Biochemist: The target is a barrier-to-autointegration factor-like protein from Protostomia: MSTTSQKRRNFVSEPMGNKHVSTLPGIGEALGERLERRGYDKASKLLGEFLVHNKDKTLFTETLQKNCGANRKQASDCYDALKDWSDAFL

The starting minibinder is: SEEERNAAIKELLKNMNPKQIAGILIHKVSKDPEVVKIVKEDDEDEAVEKAWDYLKGKSYFQIILERLGGDEKKLREVLRTALRMLRKKLQ

The two are predicted to dock like this:
């Protein structure tokens, strides 16, 4: 079974390209499907939200919770992956 | 590496609107002490022009310009937005 730490390692180890939103740590099939319905089918679109909020963890995590119902842990994992990715590739 | 960062930025820009492109720029400039200094010391109009002169030598800035079709007026607008947001962050 894939773990969150393996998923995080896989995500942050390479450019995100056109990867589906569900490749992000904290975002599984159910949350990914909800995000797709809100127009966030790709991880890059959540990166866009992360950057629009100027990397504010509270604003990003609240937005994610509102858009797909992520719990605190799931939202924090997603945020941390996007932060790590942006530090490495931007 | 710088090559990896440039490649990642080029790919991301394909799917981004101008507000999100400004977000990329905010990320890059917030880590650049020269841009931070410009934002702290100059009013908005002066900061845009000083930052432009400094940033035009940066590869990521030229990549963004290319994405905007070489439209310098548009890139100045994006830069103004980015510096405005950076200024708010510094307060």
């Amino acid at each position: 079974m894939s773990t969150t730490s393996q998923k995080r390692r896989n995500f942050v180890s390479e450019p995100m390209g056109n990867k589906h939103v569900s490749t992000l740590p904290g975002i599984g099939e159910a949350l990914g499907e909800r995000l797709e319905r809100r127009g966030y089918d790709k991880a890059s679109k959540l990166l866009g939200e992360f950057l629009v909020h100027n990397k504010d963890k509270t604003l990003f995590t609240e937005t994610l919770q509102k858009n797909c119902g992520a719990n605190r842990k799931q939202a924090s994992d997603c945020y941390d992956a996007l932060k790590d990715w942006s530090d490495a590739f931007l | 590496s710088e090559e990896e960062r440039n490649a990642a930025i080029k790919e991301l820009l394909k799917n981004m609107n101008p507000k999100q492109i400004a977000g990329i720029l905010i990320h890059k400039v917030s880590k650049d002490p020269e841009v931070v200094k410009i934002v702290k010391e100059d009013d908005e109009d002066e900061a845009v022009e000083k930052a432009w002169d400094y940033l035009k030598g940066k590869s990521y800035f030229q990549i963004i310009l290319e994405r905007l079709g070489g439209d310098e007026k548009k890139l100045r607008e994006v830069l103004r937005t980015a510096l405005r947001m950076l200024r708010k962050k510094l307060q």

Structural biologist: These structures and binding effects are all model predictions, so experiments might show something different.

Biochemist: The first trial mutates binder Lys19 to Gln and Lys89 to Arg. What happens?

Structural biologist: It ranks about the same, so the start remains the parent, our best design so far. In helix 2, Gln19 mostly lets go of target Val52. In helix 6, Arg89 gains a hydrogen bond to target Asn54, but sits near the like charge of target Lys55.

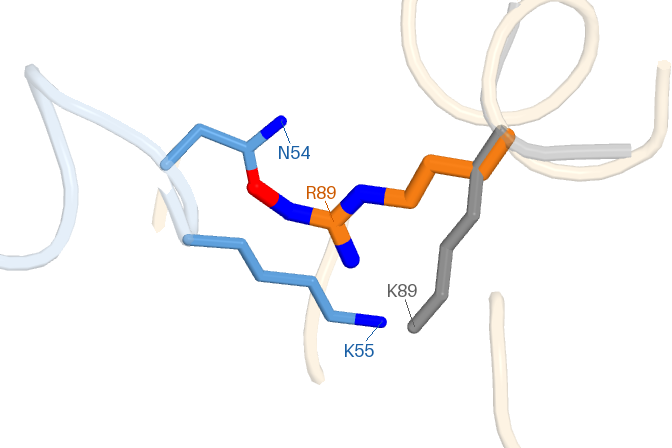
Lys89 to Arg, with the old binder overlaid on the new pose, the old side chain gray, the new orange, and target Asn54 and Lys55 blue. Dashes in these pictures mark polar contacts in a single prediction; the discussion ignores those that don't recur across predictions.

Biochemist: What about Asn15 to Asp?

Structural biologist: The ranking hardly moves, and the parent stays. This helix 1 position gives up its hydrogen bond to target Asn18 and only grazes target Lys42, suggesting that bond is dispensable.

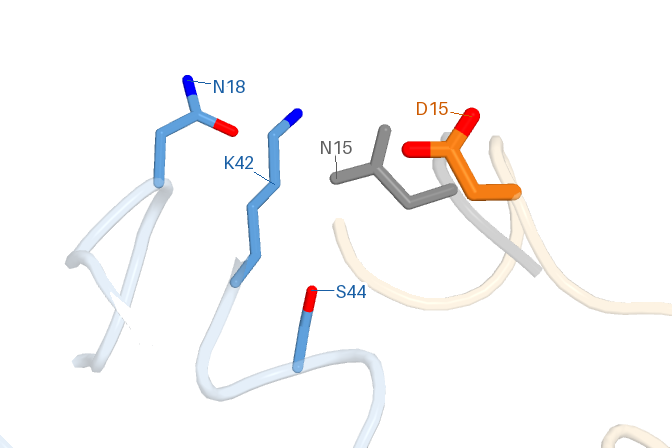
Asn15 to Asp, with target Asn18, Lys42 and Ser44.

Biochemist: And binder Met16 to Phe together with Ile24 to Leu?

Structural biologist: A large predicted gain, making this the parent. In the binder's loop, methionine only brushed the target, whereas Phe16 rests against target Gly48 and Leu51. Glycine's lack of a side chain plausibly leaves room for the ring. Leu24, in helix 2, keeps isoleucine's contacts with target Leu51 and Leu90. Binder Gln20 also gains hydrogen bonds, but neither mutation can take sole credit.

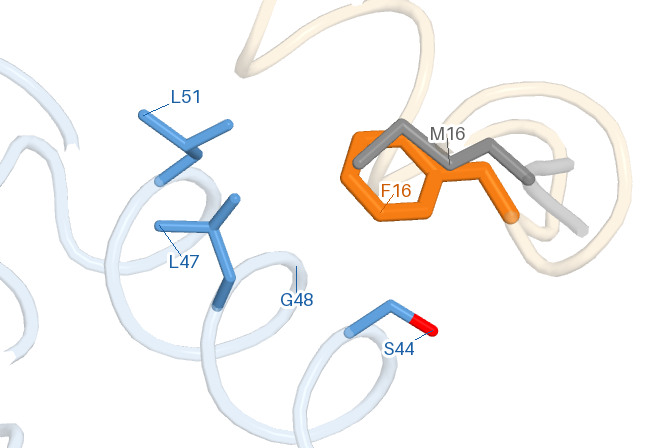
Met16 to Phe, with target Ser44, Leu47, Gly48 and Leu51.

Biochemist: How does Lys89 to Leu fare?

Structural biologist: It is roughly level with the parent and is not kept. Leucine sits against target Asn54, which lysine scarcely reached, but a hydrocarbon probably gains little from that polar partner.

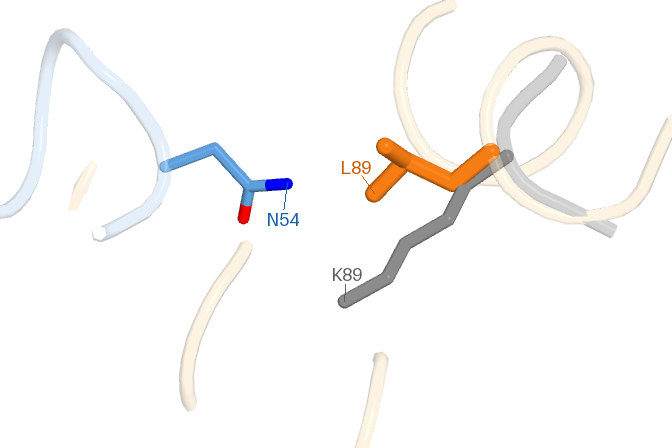
Lys89 to Leu, with target Asn54.

Biochemist: What does Leu12 to Met do?

Structural biologist: The calculation disfavors it. From helix 1, methionine still meets target Leu47, Trp85 and Leu90, but loses target Met16 and Ser44. A longer, unbranched chain may fit this largely hydrophobic patch less well.

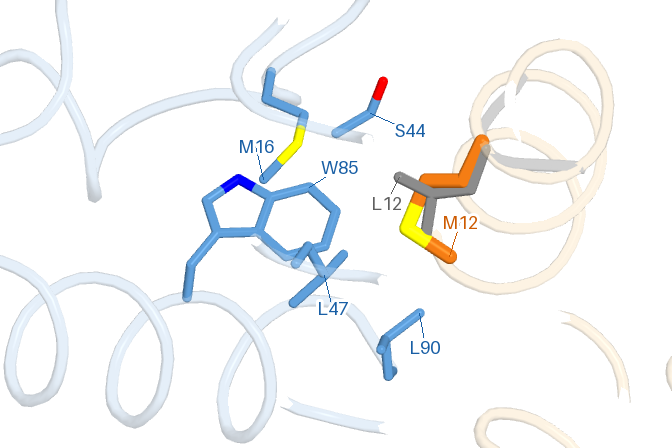
Leu12 to Met, with target Met16, Ser44, Leu47, Trp85 and Leu90.

Biochemist: And Phe16 to Val?

Structural biologist: It ranks far worse. The ring's packing against target Gly48 and Leu51 disappears, and valine finds no lasting partner. Binder Leu12 loses contacts too. This single mutation shows that the loop position matters, probably because it takes a large side chain to reach the target helix.

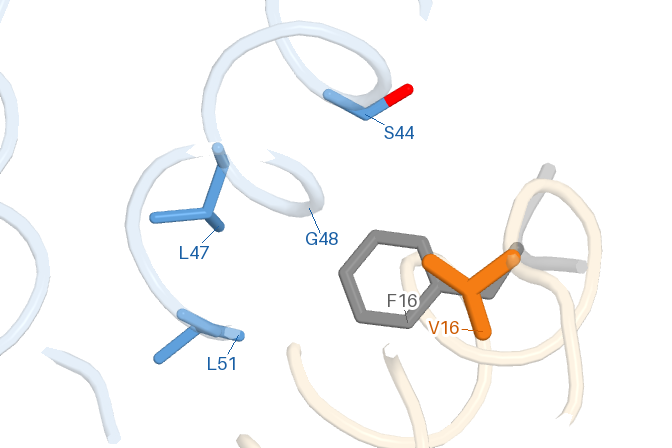
Phe16 to Val, with target Ser44, Leu47, Gly48 and Leu51.

Biochemist: What about Phe16 to Glu with His27 to Val?

Structural biologist: That is a large predicted loss. The model cannot place this binder reliably, so its new contacts are unknown. In the parent, Phe16 covers target Gly48 and Leu51, while His27 in helix 2 touches target Leu51 and Leu90 and hydrogen-bonds to target Lys55. A charge on that nonpolar surface could be costly, as could losing histidine.

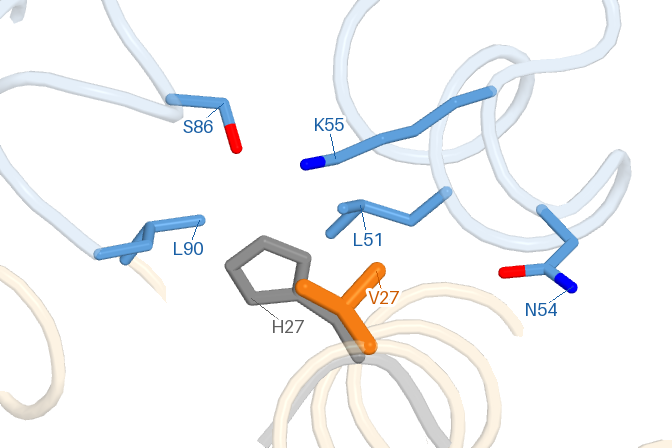
His27 to Val, with target Leu51, Asn54, Lys55, Ser86 and Leu90.

Biochemist: How does Leu12 to Val compare?

Structural biologist: It ranks better and becomes the parent. Valine keeps target Met16, Ser44 and Leu47 while releasing Trp85 and Leu90. Meanwhile, binder Ala8 reaches target Phe89, and binder Phe16 reaches target Leu47. With valine above leucine and methionine below, I infer that a compact residue here lets its neighbors settle closer.

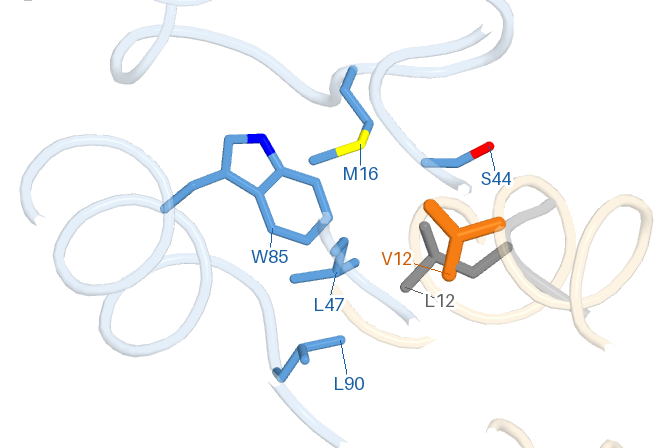
Leu12 to Val, with target Met16, Ser44, Leu47, Trp85 and Leu90.

Biochemist: What comes of Ala8 to Ser plus Asn15 to Asp?

Structural biologist: There is no appreciable change in rank, so neither is kept. Asp15 forms a salt bridge with target Lys42 but loses the hydrogen bond to target Asn18. Ser8, also in helix 1, retains target Trp85 and Phe89 but loses Pro15. These effects may cancel.

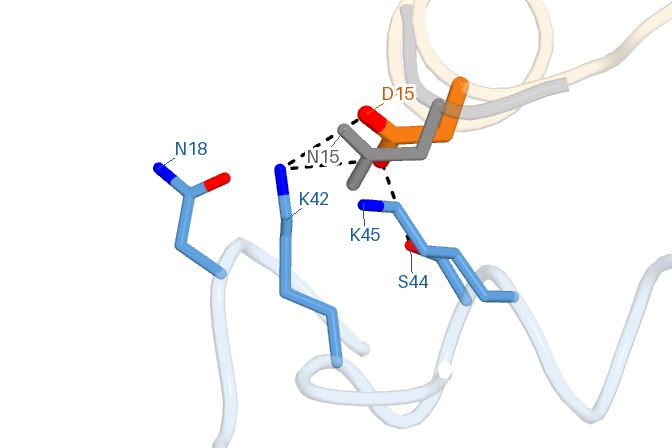
Asn15 to Asp, with target Asn18, Lys42, Ser44 and Lys45.

Biochemist: And Gln20 to His?

Structural biologist: Essentially a tie, and glutamine stays. In helix 2, histidine loses target Val52 but preserves the packing against target Gly48 and the hydrogen bond to Glu49, which may be enough.

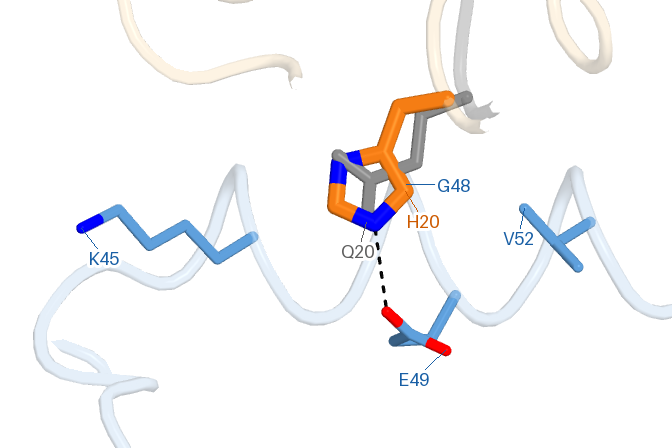
Gln20 to His, with target Lys45, Gly48, Glu49 and Val52.

Biochemist: What is the effect of Glu4 to Ile?

Structural biologist: It is predicted to stabilize the complex and is carried forward. Glutamate, early in helix 1, had no persistent target contact. Isoleucine lies against target Phe89, apparently extending the hydrophobic interface.

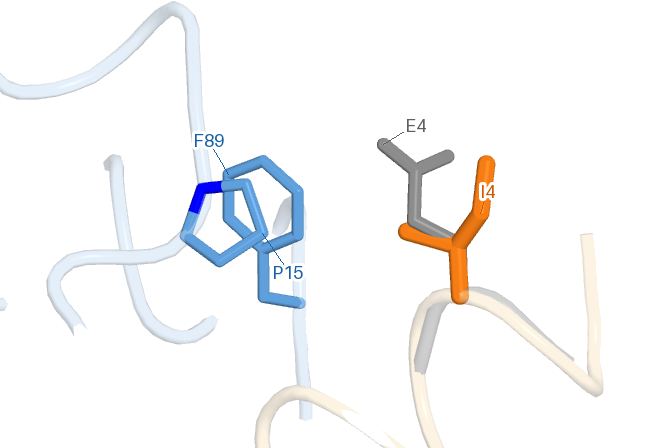
Glu4 to Ile, with target Pro15 and Phe89.

Biochemist: And Lys28 to Ile?

Structural biologist: That one is inferior by the score. From helix 2, lysine hydrogen-bonds to the backbone of Leu90, the target's last residue. Isoleucine's side chain cannot, and merely skims it. Binder Arg5 and Ala8 also lose target Phe89, so the cost may extend to helix 1.

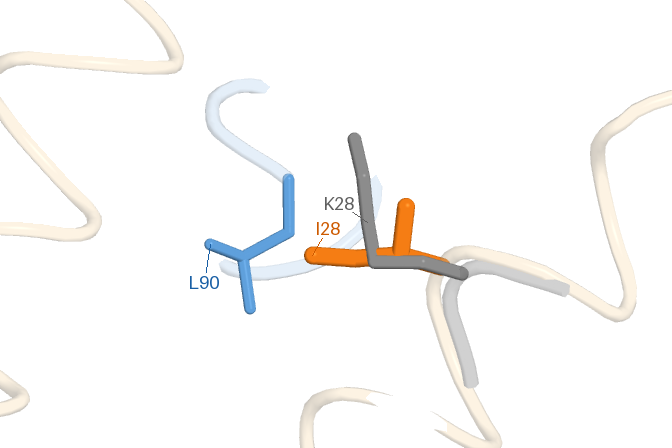
Lys28 to Ile, with target Leu90.

Biochemist: How about Gly23 to Gln?

Structural biologist: It ranks worse. Glycine in helix 2 hardly meets target Leu51, while glutamine contacts both Leu51 and Val52. However, binder Gln20 loses its hydrogen bond to the backbone of target Lys45. The added bulk may disturb how the helices meet.

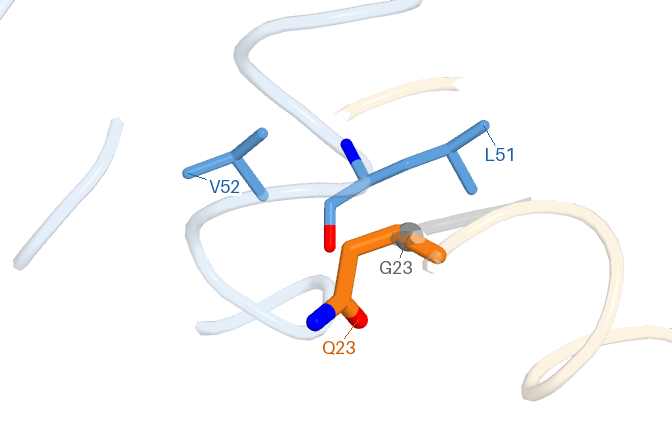
Gly23 to Gln, with target Leu51 and Val52.

Biochemist: What happens with Gln20 to Asp and Leu24 to Ile?

Structural biologist: The pair is strongly disfavored by the calculation. Asp20 loses glutamine's hydrogen bonds to target Glu49 and the Lys45 backbone, and puts a negative charge beside that glutamate. Ile24 retains target Leu51 and Leu90. Repulsion is a plausible cause, though this trial cannot separate it from the change of shape at position 24.

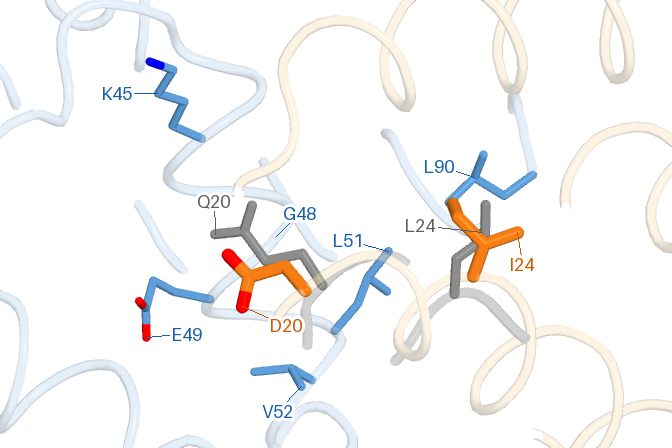
Gln20 to Asp and Leu24 to Ile, with target Lys45, Gly48, Glu49, Leu51, Val52 and Leu90.

Biochemist: And Lys19 to Ala with His27 to Arg?

Structural biologist: Together they are predicted to destabilize the complex. Ala19 largely withdraws from target Val52. Arg27 gains a salt bridge to target Asp87, but replaces histidine's hydrogen bond to target Lys55 with a close approach of positive charges. Either mutation could be responsible.

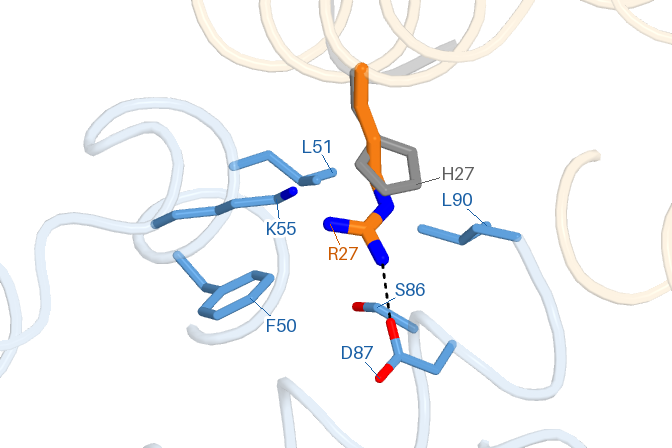
His27 to Arg, with target Leu51, Lys55, Ser86, Asp87 and Leu90.

Biochemist: What about Asn17 to Leu with Leu24 to Arg?

Structural biologist: They rank far worse, and the modelled pose is too uncertain to assign contacts. Asn17, in the binder's loop, had no consistent target partner, whereas Leu24 lay against target Leu51 and Leu90. Forcing a charge against those leucines seems the likelier problem, although neither mutation is tested alone.

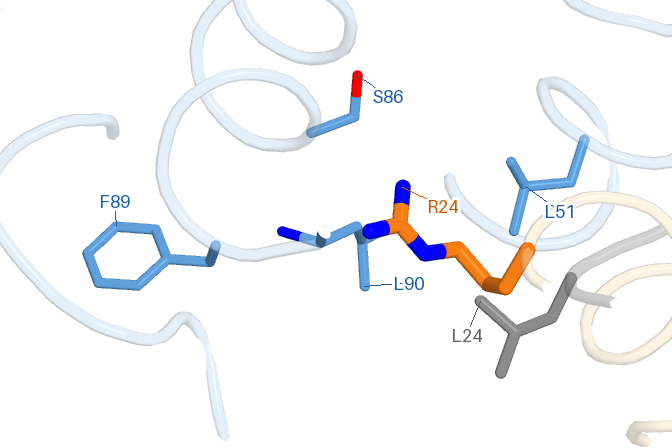
Leu24 to Arg, with the variant overlaid on the parent's pose beside target Leu51, Ser86, Phe89 and Leu90.

Biochemist: Which design is best overall?

Structural biologist: The one combining Glu4 to Ile, Leu12 to Val, Met16 to Phe and Ile24 to Leu. It ranks far better than the start, with a confidently predicted interface.

Its sequence is: SEEIRNAAIKEVLKNFNPKQIAGLLIHKVSKDPEVVKIVKEDDEDEAVEKAWDYLKGKSYFQIILERLGGDEKKLREVLRTALRMLRKKLQ

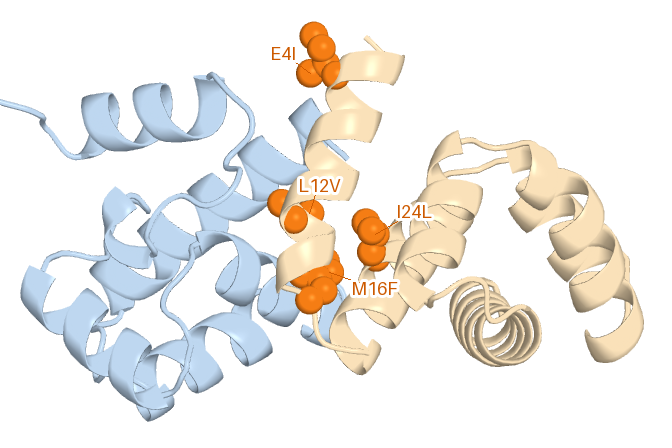
The final complex, with the target pale blue, the binder pale orange and side chains that differ from the start as orange spheres.

Biochemist: So what does this target want from a binder?

Structural biologist: The predictions favor a hydrophobic face built from the binder's first two helices and their connecting loop. That means Ile4 against target Phe89, a compact Val12 against target Met16 and Leu47, a large Phe16 over target Gly48 and Leu51, and Leu24 against target Leu51 and Leu90.

Around that face, they favor hydrogen-bonding side chains: glutamine or histidine at binder position 20 for target Glu49, His27 for target Lys55, and Lys28 for the backbone of target Leu90. Binder positions 15 and 89 appear tolerant of the changes tried.

They disfavor shrinking binder position 16, lengthening 12, enlarging Gly23 or making 28 hydrophobic. The paired mutations also suggest avoiding charge at 16 or 24, and like charges beside target Glu49 or Lys55.